Biochemist: What is the target, and what kind of site does it offer?

Structural biologist: It is a bacterial DUF1896 domain-containing protein, possibly just one domain of it. The site is mostly helical, with acidic side chains set among nonpolar ones. All the structures and binding outcomes we discuss come from a prediction model, not from measurement.

Biochemist: The target sequence is: MKAKNNRQELSYYGLLLHSYLQESHPDKTEDSQFIKTRADIAAEAYSNAIKDGYSHDRAEEMACKALYEGLLFSKFDTVRSILLEEFSYIPESEVFQKTMLLLPLCEEVFTEYTLHDEFAYSAEYNLLYTELVGLIDIWEDEHEL

The starting design, a 63-residue minibinder, is: GRSPEEKAEKFEEFSEMAIDSTSEAAEAVLRYLENGDPEDLERAITYARRAAMSIRFARGYLS

Folding the sequences together gives this model.
Amino acid sequence: MKAKNNRQELSYYGLLLHSYLQESHPDKTEDSQFIKTRADIAAEAYSNAIKDGYSHDRAEEMACKALYEGLLFSKFDTVRSILLEEFSYIPESEVFQKTMLLLPLCEEVFTEYTLHDEFAYSAEYNLLYTELVGLIDIWEDEHEL
Amino acid sequence: GRSPEEKAEKFEEFSEMAIDSTSEAAEAVLRYLENGDPEDLERAITYARRAAMSIRFARGYLS
Repeated sequence: MKAKNNRQELSYYGLLLHSYLQESHPDKTEDSQFIKTRADIAAEAYSNAIKDGYSHDRAEEMACKALYEGLLFSKFDTVRSILLEEFSYIPESEVFQKTMLLLPLCEEVFTEYTLHDEFAYSAEYNLLYTELVGLIDIWEDEHEL
Repeated sequence: GRSPEEKAEKFEEFSEMAIDSTSEAAEAVLRYLENGDPEDLERAITYARRAAMSIRFARGYLS
């Protein structure tokens, strides 16, 4: 029996999701109930795929699809990328903190769009990107960085 | 800070977005008035908000 602590152990899918959230959705990293629920859904998808006769590789694909559903477009990564690409004068050491500061402010732009896992490849992404640059530009001017 | 030339380019970009969004909102309003489809009303509201935001951002580059 493997346990990280006496009360709880993250499943395989729980560890995968936690690692993904640290990079792409750091605002969700501490939501233990969300992580457990998604990990359980992914594990059930794997089990059902094996019962339906799929290979282990295919079952893993189906499980990961369930695990990451709705999480492949990252608001955090989008804003971070804009800071790195359009505001390169900001020291890289400050980018994470500034991204976390700006993310709630950027919500008024994100809510204009129906976000989905392939959104970064859609034509609307370019509009979103441009609007976020505009919002951040104006905020930066008002705060004289 | 952006240069005056970069600000002018951004002003033009957001002005064009405002015009396009206003056109989309107007078209959605006309469809709503003709058919009463709630989805066209929601579309009109979304594009109207986008147009208003684009105007606000365009004004922000006029400094």

How do they meet?

Structural biologist: On the binder's first helix, E13, F14 and M17 lie against the target around T130. On its second helix, R50, M53 and R56 face the target stretch from E108 to Y113, while F57 and Y61 cover the area around G134. Binder R2 reaches from a loop to target D137. Any residue numbered above 63 belongs to the target, and all the lower numbers we mention are the binder's.

Biochemist: The starting design is the current lead. What does the replacement E13R do on the first helix?

Structural biologist: It ranks worse. E13 rests against target T130, and with arginine there is no reliable placement of the binder. A positive charge might seem suited to an acidic target, but the longer side chain may fit this spot poorly.

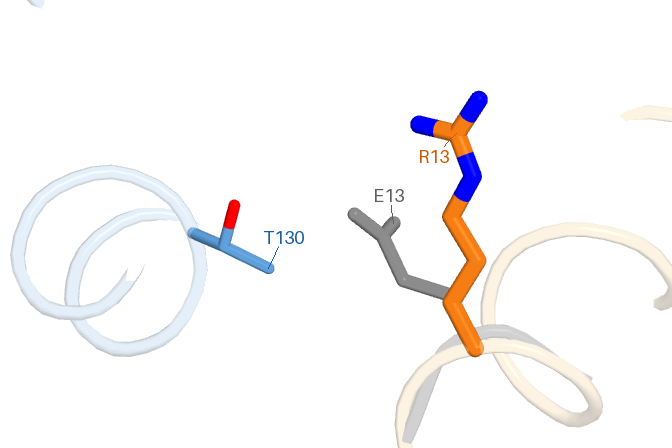
E13R is overlaid on the earlier pose beside target T130, with the old side chain gray, the new one orange and target residues blue. Only one of the repeated predictions is pictured each time, with dashes for its possible hydrogen bonds; the text goes by what most predictions agree on, which may be fewer bonds.

Biochemist: What about its neighbor, with F14Y?

Structural biologist: That underperforms in silico. F14 lies across target T130, E131 and G134, whereas the variant's position is uncertain. Glycine lets a ring approach the target backbone closely, so there may be little room for an added hydroxyl.

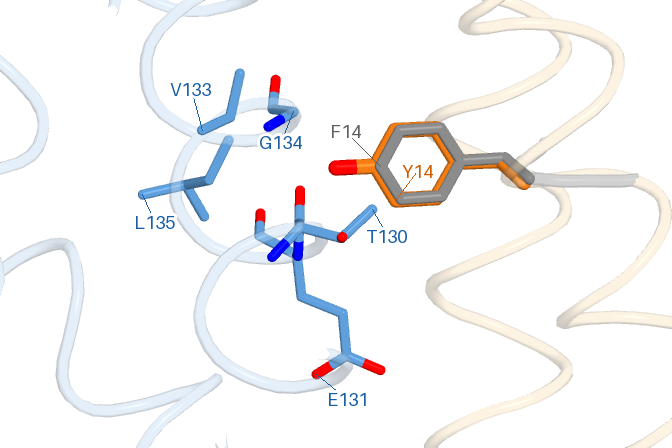
F14Y is overlaid on the earlier pose near target T130, E131 and G134.

Biochemist: How do E13D and R49K fare together?

Structural biologist: They are computed to be unfavorable. E13 meets target T130 and R49 only grazes E112, and the variant has no dependable pose. Both charges are preserved, which suggests that reach or shape matters, though either replacement could be responsible.

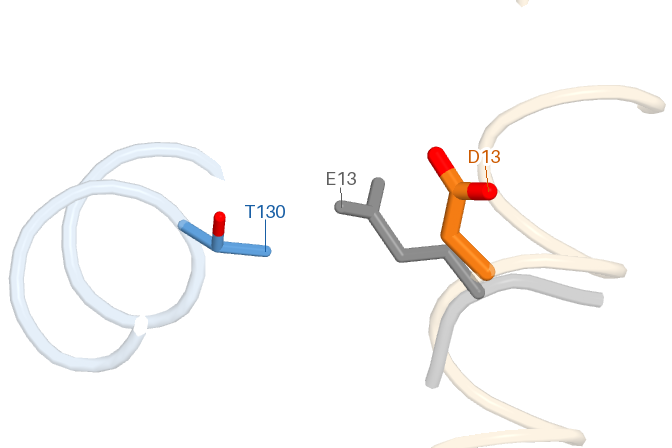
E13D is shown with target T130.

Biochemist: And R49H with Y61H, both on the second helix?

Structural biologist: The pair is expected to hurt. Y61 sits against target G134 and D137 and hydrogen-bonds to the latter, while R49 is marginal. A smaller histidine might not span Y61's patch, but with paired edits and an uncertain complex, that is conjecture.

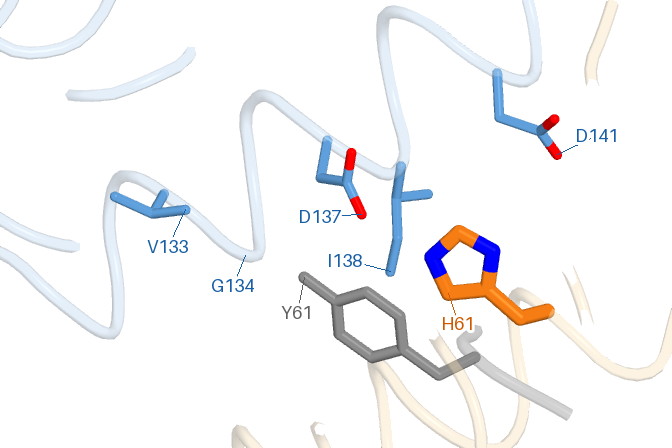
Y61H appears near target G134, D137 and I138.

Biochemist: What happens with G1S and M53L?

Structural biologist: This trial ranks better, and both replacements enter the current lead. In the opening loop, G1 has no lasting contact, but S1 hydrogen-bonds to target E144. On the second helix, M53 packs against E108 and V109, whereas L53 only brushes E108 and E112. The new bond may outweigh the lighter packing, or leucine may suit the helix; the trial doesn't separate them.

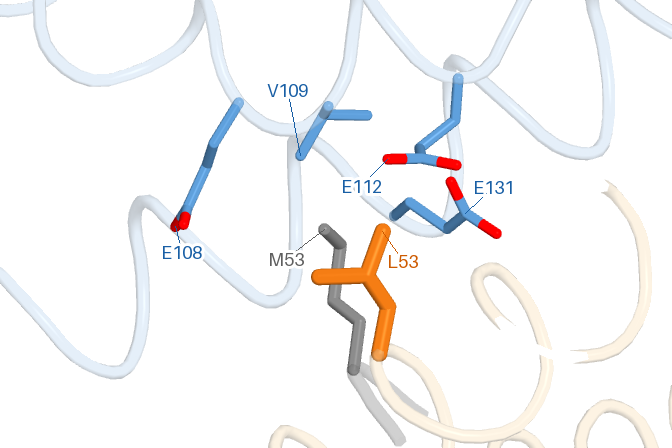
M53L is shown among target E108, V109 and E112.

Biochemist: What does S54N do, one position along?

Structural biologist: It outperforms the current lead in silico by a wide margin and is carried forward. S54 hardly reaches target E131, while N54 hydrogen-bonds to it. The longer amide probably brings a donor within range of the carboxylate. Binder F14, M17 and F57 also crowd around E131, so a polar partner may be especially valuable there.

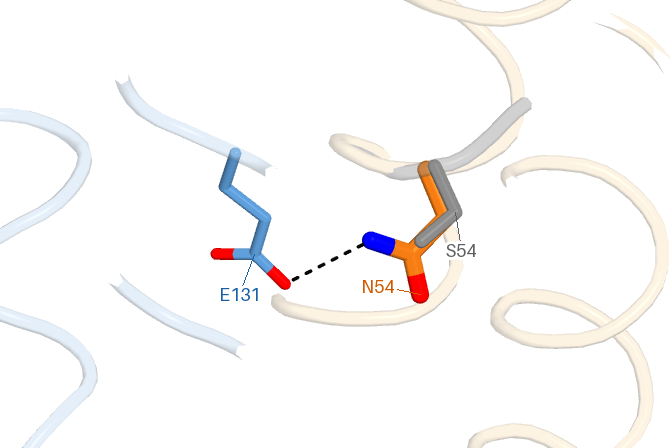
S54N is shown beside target E131.

Biochemist: Suppose two tyrosines become asparagine, with Y47N and Y61N?

Structural biologist: That ranks far worse. Y47 only skims target E124, while Y61 supplies packing and a hydrogen bond at D137. The variant cannot be placed reliably. Asparagine can hydrogen-bond but lacks the ring's reach and surface, which could matter at either position.

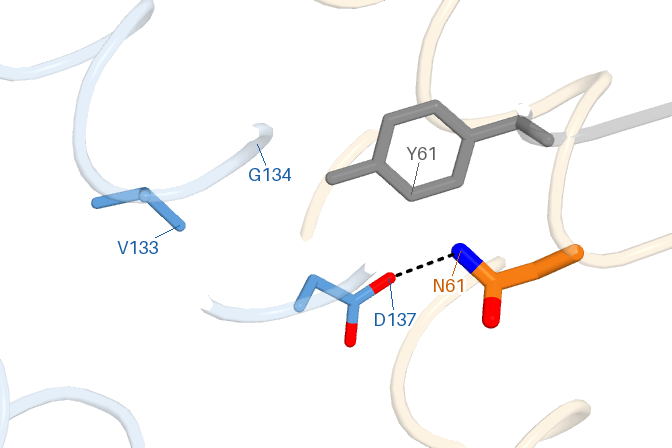
Y61N appears with target V133, G134 and D137.

Biochemist: And shifting the tyrosine, with G60Y and Y61S?

Structural biologist: It is expected to hurt greatly. G60 has only a glancing contact with target I138, and no trustworthy pose shows Y60 taking over from Y61 at G134 and D137. Adjacent helical residues point about a hundred degrees apart, so the relocated ring probably cannot do the same job.

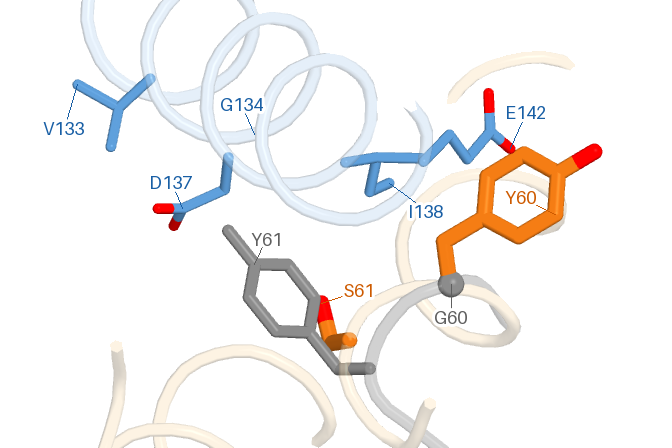
G60Y and Y61S are overlaid on the earlier pose near target G134, D137 and I138.

Biochemist: What does R50L do in the second helix?

Structural biologist: It is computed to be strongly unfavorable. In the current lead, R50 hydrogen-bonds to the backbone of target E112, lies against E112 and Y113, and forms a salt bridge with E124. Leucine's side chain offers neither charge nor hydrogen bonds, which plausibly explains why no convincing complex emerges.

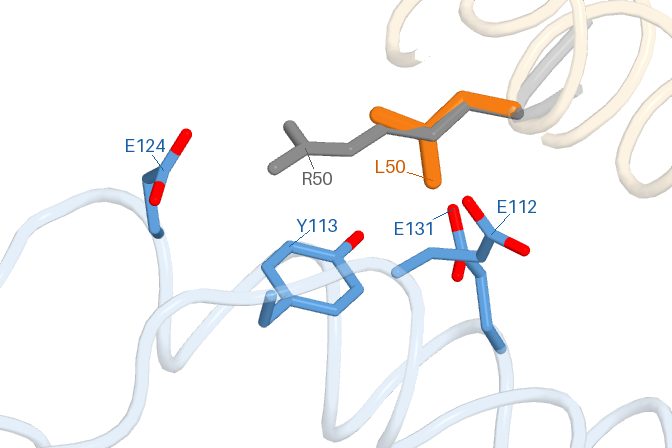
R50L is overlaid on the earlier pose beside target E112, Y113 and E124.

Biochemist: How about M17R with I45E?

Structural biologist: Together they underperform badly in silico. M17 nestles against target L127, T130 and E131, while I45 has no persistent target contact. The variant's placement is unresolved. Charge at 17 could disrupt packing, and glutamate at 45 could disturb the binder's own fold.

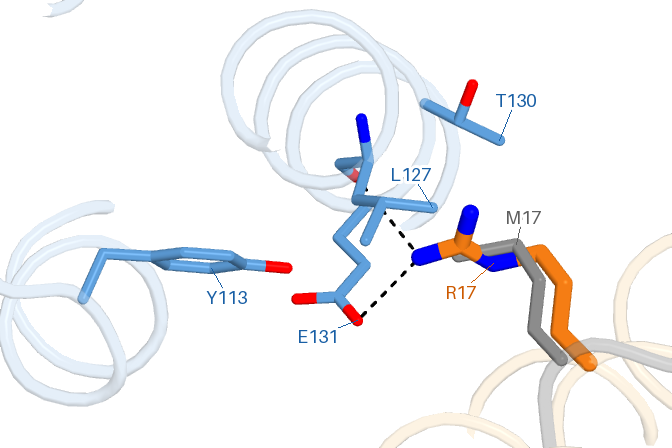
M17R is shown with target Y113, L127, T130 and E131.

Biochemist: And M17S with T46I?

Structural biologist: That trial ranks far worse, with no clear binding arrangement. Serine is probably too small and polar to replace methionine against target L127 and T130. T46 only grazes E112, but losing its hydroxyl or adding bulk may also contribute.

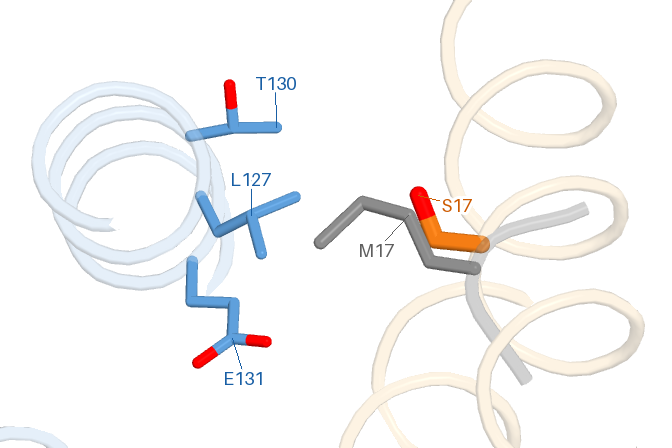
M17S appears beside target L127, T130 and E131.

Biochemist: What comes of combining F14Y with R50M?

Structural biologist: The combination is expected to hurt substantially, and its pose is uncertain. F14Y, facing target G134, is already unfavorable alone in the starting design. Methionine keeps some of R50's length but cannot reproduce its bond to the E112 backbone or its salt bridge with E124, so both replacements may cost something.

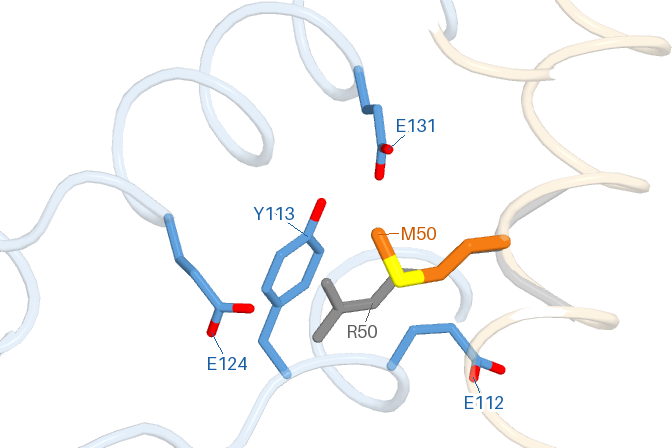
R50M is overlaid on the earlier pose near target E112, Y113 and E124.

Biochemist: What about reversing a charge in the opening loop, with R2E?

Structural biologist: That is computed to be highly unfavorable. R2 leans on target D137 and forms a salt bridge with it, whereas the variant has no settled placement. Glutamate would put like charges together, probably turning attraction into repulsion.

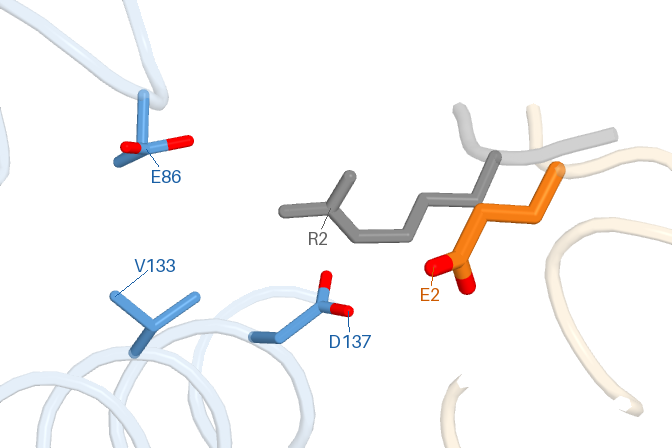
R2E is shown with target E86, V133 and D137.

Biochemist: How do K10L and E13L fare on the first helix?

Structural biologist: They rank far worse. K10 brushes target V133, L10 instead brushes D137, and L13 rests on T130 as E13 does. Elsewhere, binder Y61 loses its packing against G134. These modest shifts don't readily explain so large a drop.

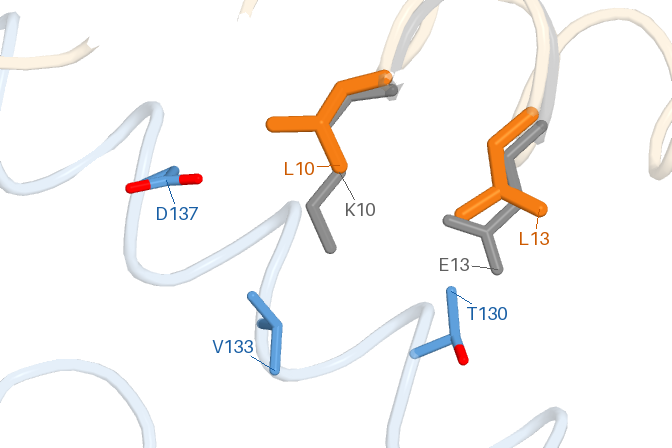
K10L and E13L appear with target T130, V133 and D137.

Biochemist: What does M17R do by itself?

Structural biologist: It underperforms severely in silico, so it needs no help from I45E to do harm. Methionine's packing against target L127, T130 and E131 gives way to an unreliable pose. Despite the nearby glutamate, this position appears to prefer a nonpolar side chain.

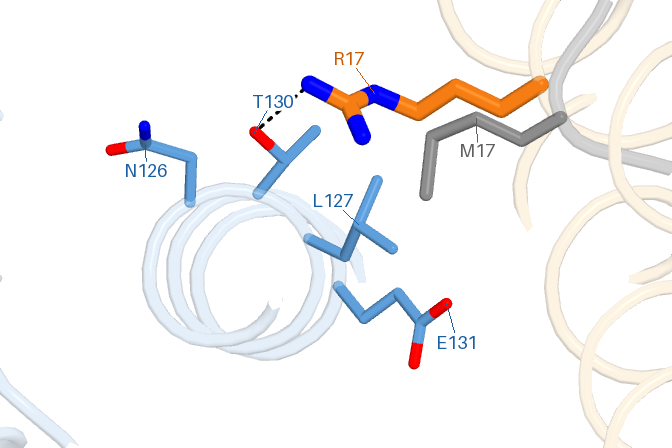
M17R is drawn among target N126, L127, T130 and E131.

Biochemist: And the opposite charge, M17E, together with F14L?

Structural biologist: That also ranks far worse, and the complex is poorly defined. Both original residues lie against target T130 and E131. Glutamate may repel E131, while leucine gives up the flat ring over G134; their shares can't be separated.

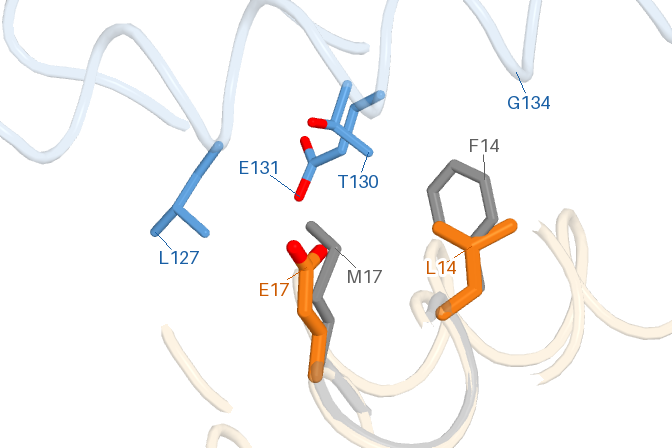
M17E and F14L are overlaid on the earlier pose near target L127, T130, E131 and G134.

Biochemist: What about S21Y on the first helix and T46N on the second?

Structural biologist: They are expected to help, and both join the current lead. S21 has no regular partner, but Y21 hydrogen-bonds to target Y113 and E131. Where T46 skims E112, N46 hydrogen-bonds to its backbone and side chain. Packing also appears between binder L53 and V109, N54 and E131, and F57 and G134. Longer polar side chains seem to close gaps, though neither replacement earns the credit alone.

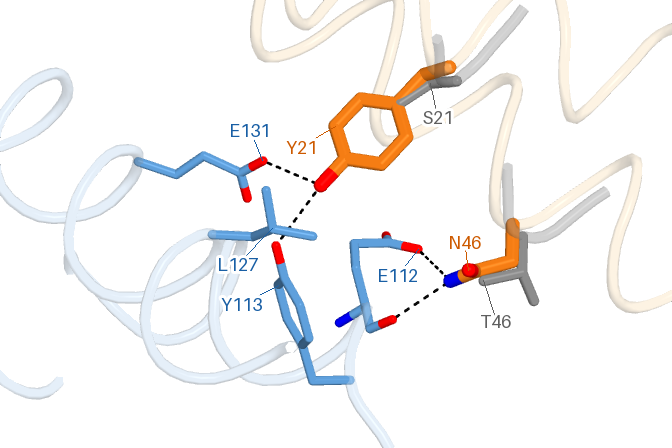
S21Y and T46N are shown with target E112, Y113 and E131.

Biochemist: How does an uncharged replacement in the loop, R2M, compare?

Structural biologist: It ranks worse. Methionine makes only faint contact with target D137, the salt bridge is gone, and binder L53 loses its packing on V109. Together with R2E, this suggests that position 2 benefits from positive charge as well as length.

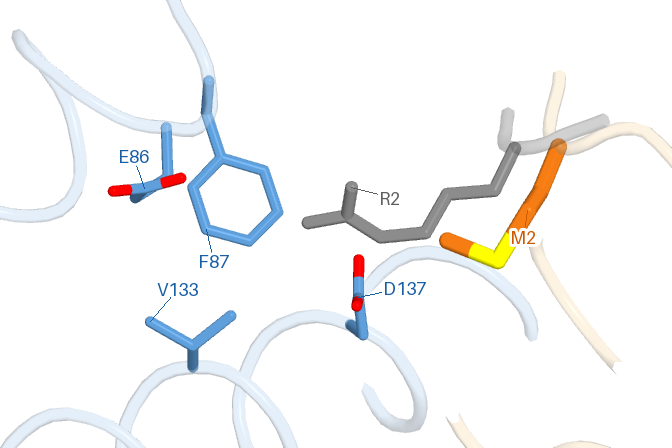
R2M appears near target E86, F87, V133 and D137.

Biochemist: And F14K with Y21F?

Structural biologist: That pair is computed to be very unfavorable and yields no credible pose. Lysine puts a flexible, charged chain where F14's ring covers target T130, E131 and G134. Phenylalanine at 21 lacks the hydroxyl that bonds to Y113 and E131. Either loss could account for the result.

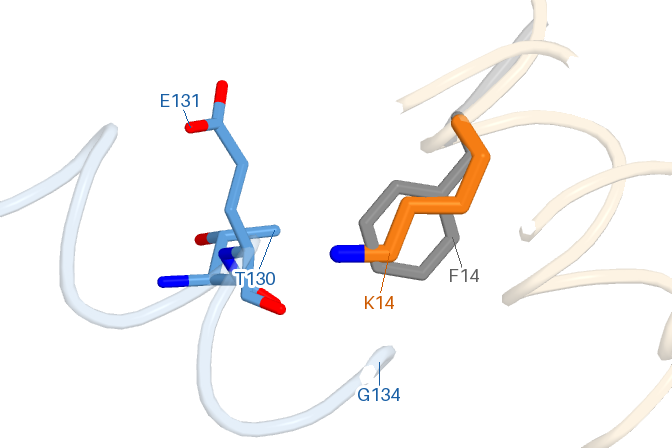
F14K is overlaid on the earlier pose beside target T130, E131 and G134.

Biochemist: Which design is best overall?

Structural biologist: The one carrying G1S, S21Y, T46N, M53L and S54N. It ranks far better than the start, and its interface is predicted with confidence.

Its sequence is: SRSPEEKAEKFEEFSEMAIDYTSEAAEAVLRYLENGDPEDLERAINYARRAALNIRFARGYLS

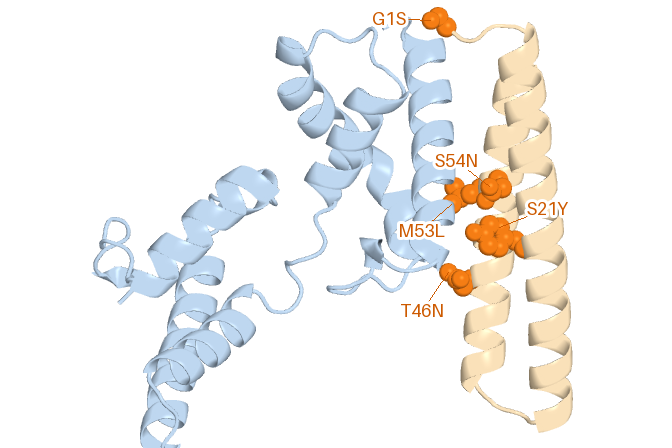
The whole final complex is shown with the target pale blue, the binder pale orange and side chains that differ from the start as orange spheres.

Biochemist: So what does this target want from a binder?

Structural biologist: The predictions favor a nonpolar center over the target helix from L127 to I138, with phenylalanines at binder positions 14 and 57 and methionine at 17. Tyrosine at 61 adds packing and a hydrogen bond at D137. The case for F57 rests on contacts alone, and Y61 is changed only in paired trials.

Around that center, they favor neutral hydrogen-bonding side chains long enough to reach their partners. Asparagine at 54, meeting target E131, is the clearest example. Tyrosine at 21, for Y113 and E131, and asparagine at 46, for E112, are supported as a pair, as are serine at 1 and leucine at 53. Arginine is favored where it forms a specific salt bridge: binder R2 with D137, R50 with E124 and, judging only by contacts, R56 with E108.

The predictions argue against removing R2 or R50, adding a hydroxyl to F14 and, less directly, shrinking F14, M17 or Y61. They also discourage adding positive charge simply because the target is acidic, since arginine ranks below the original glutamate at 13 and far below the original methionine at 17.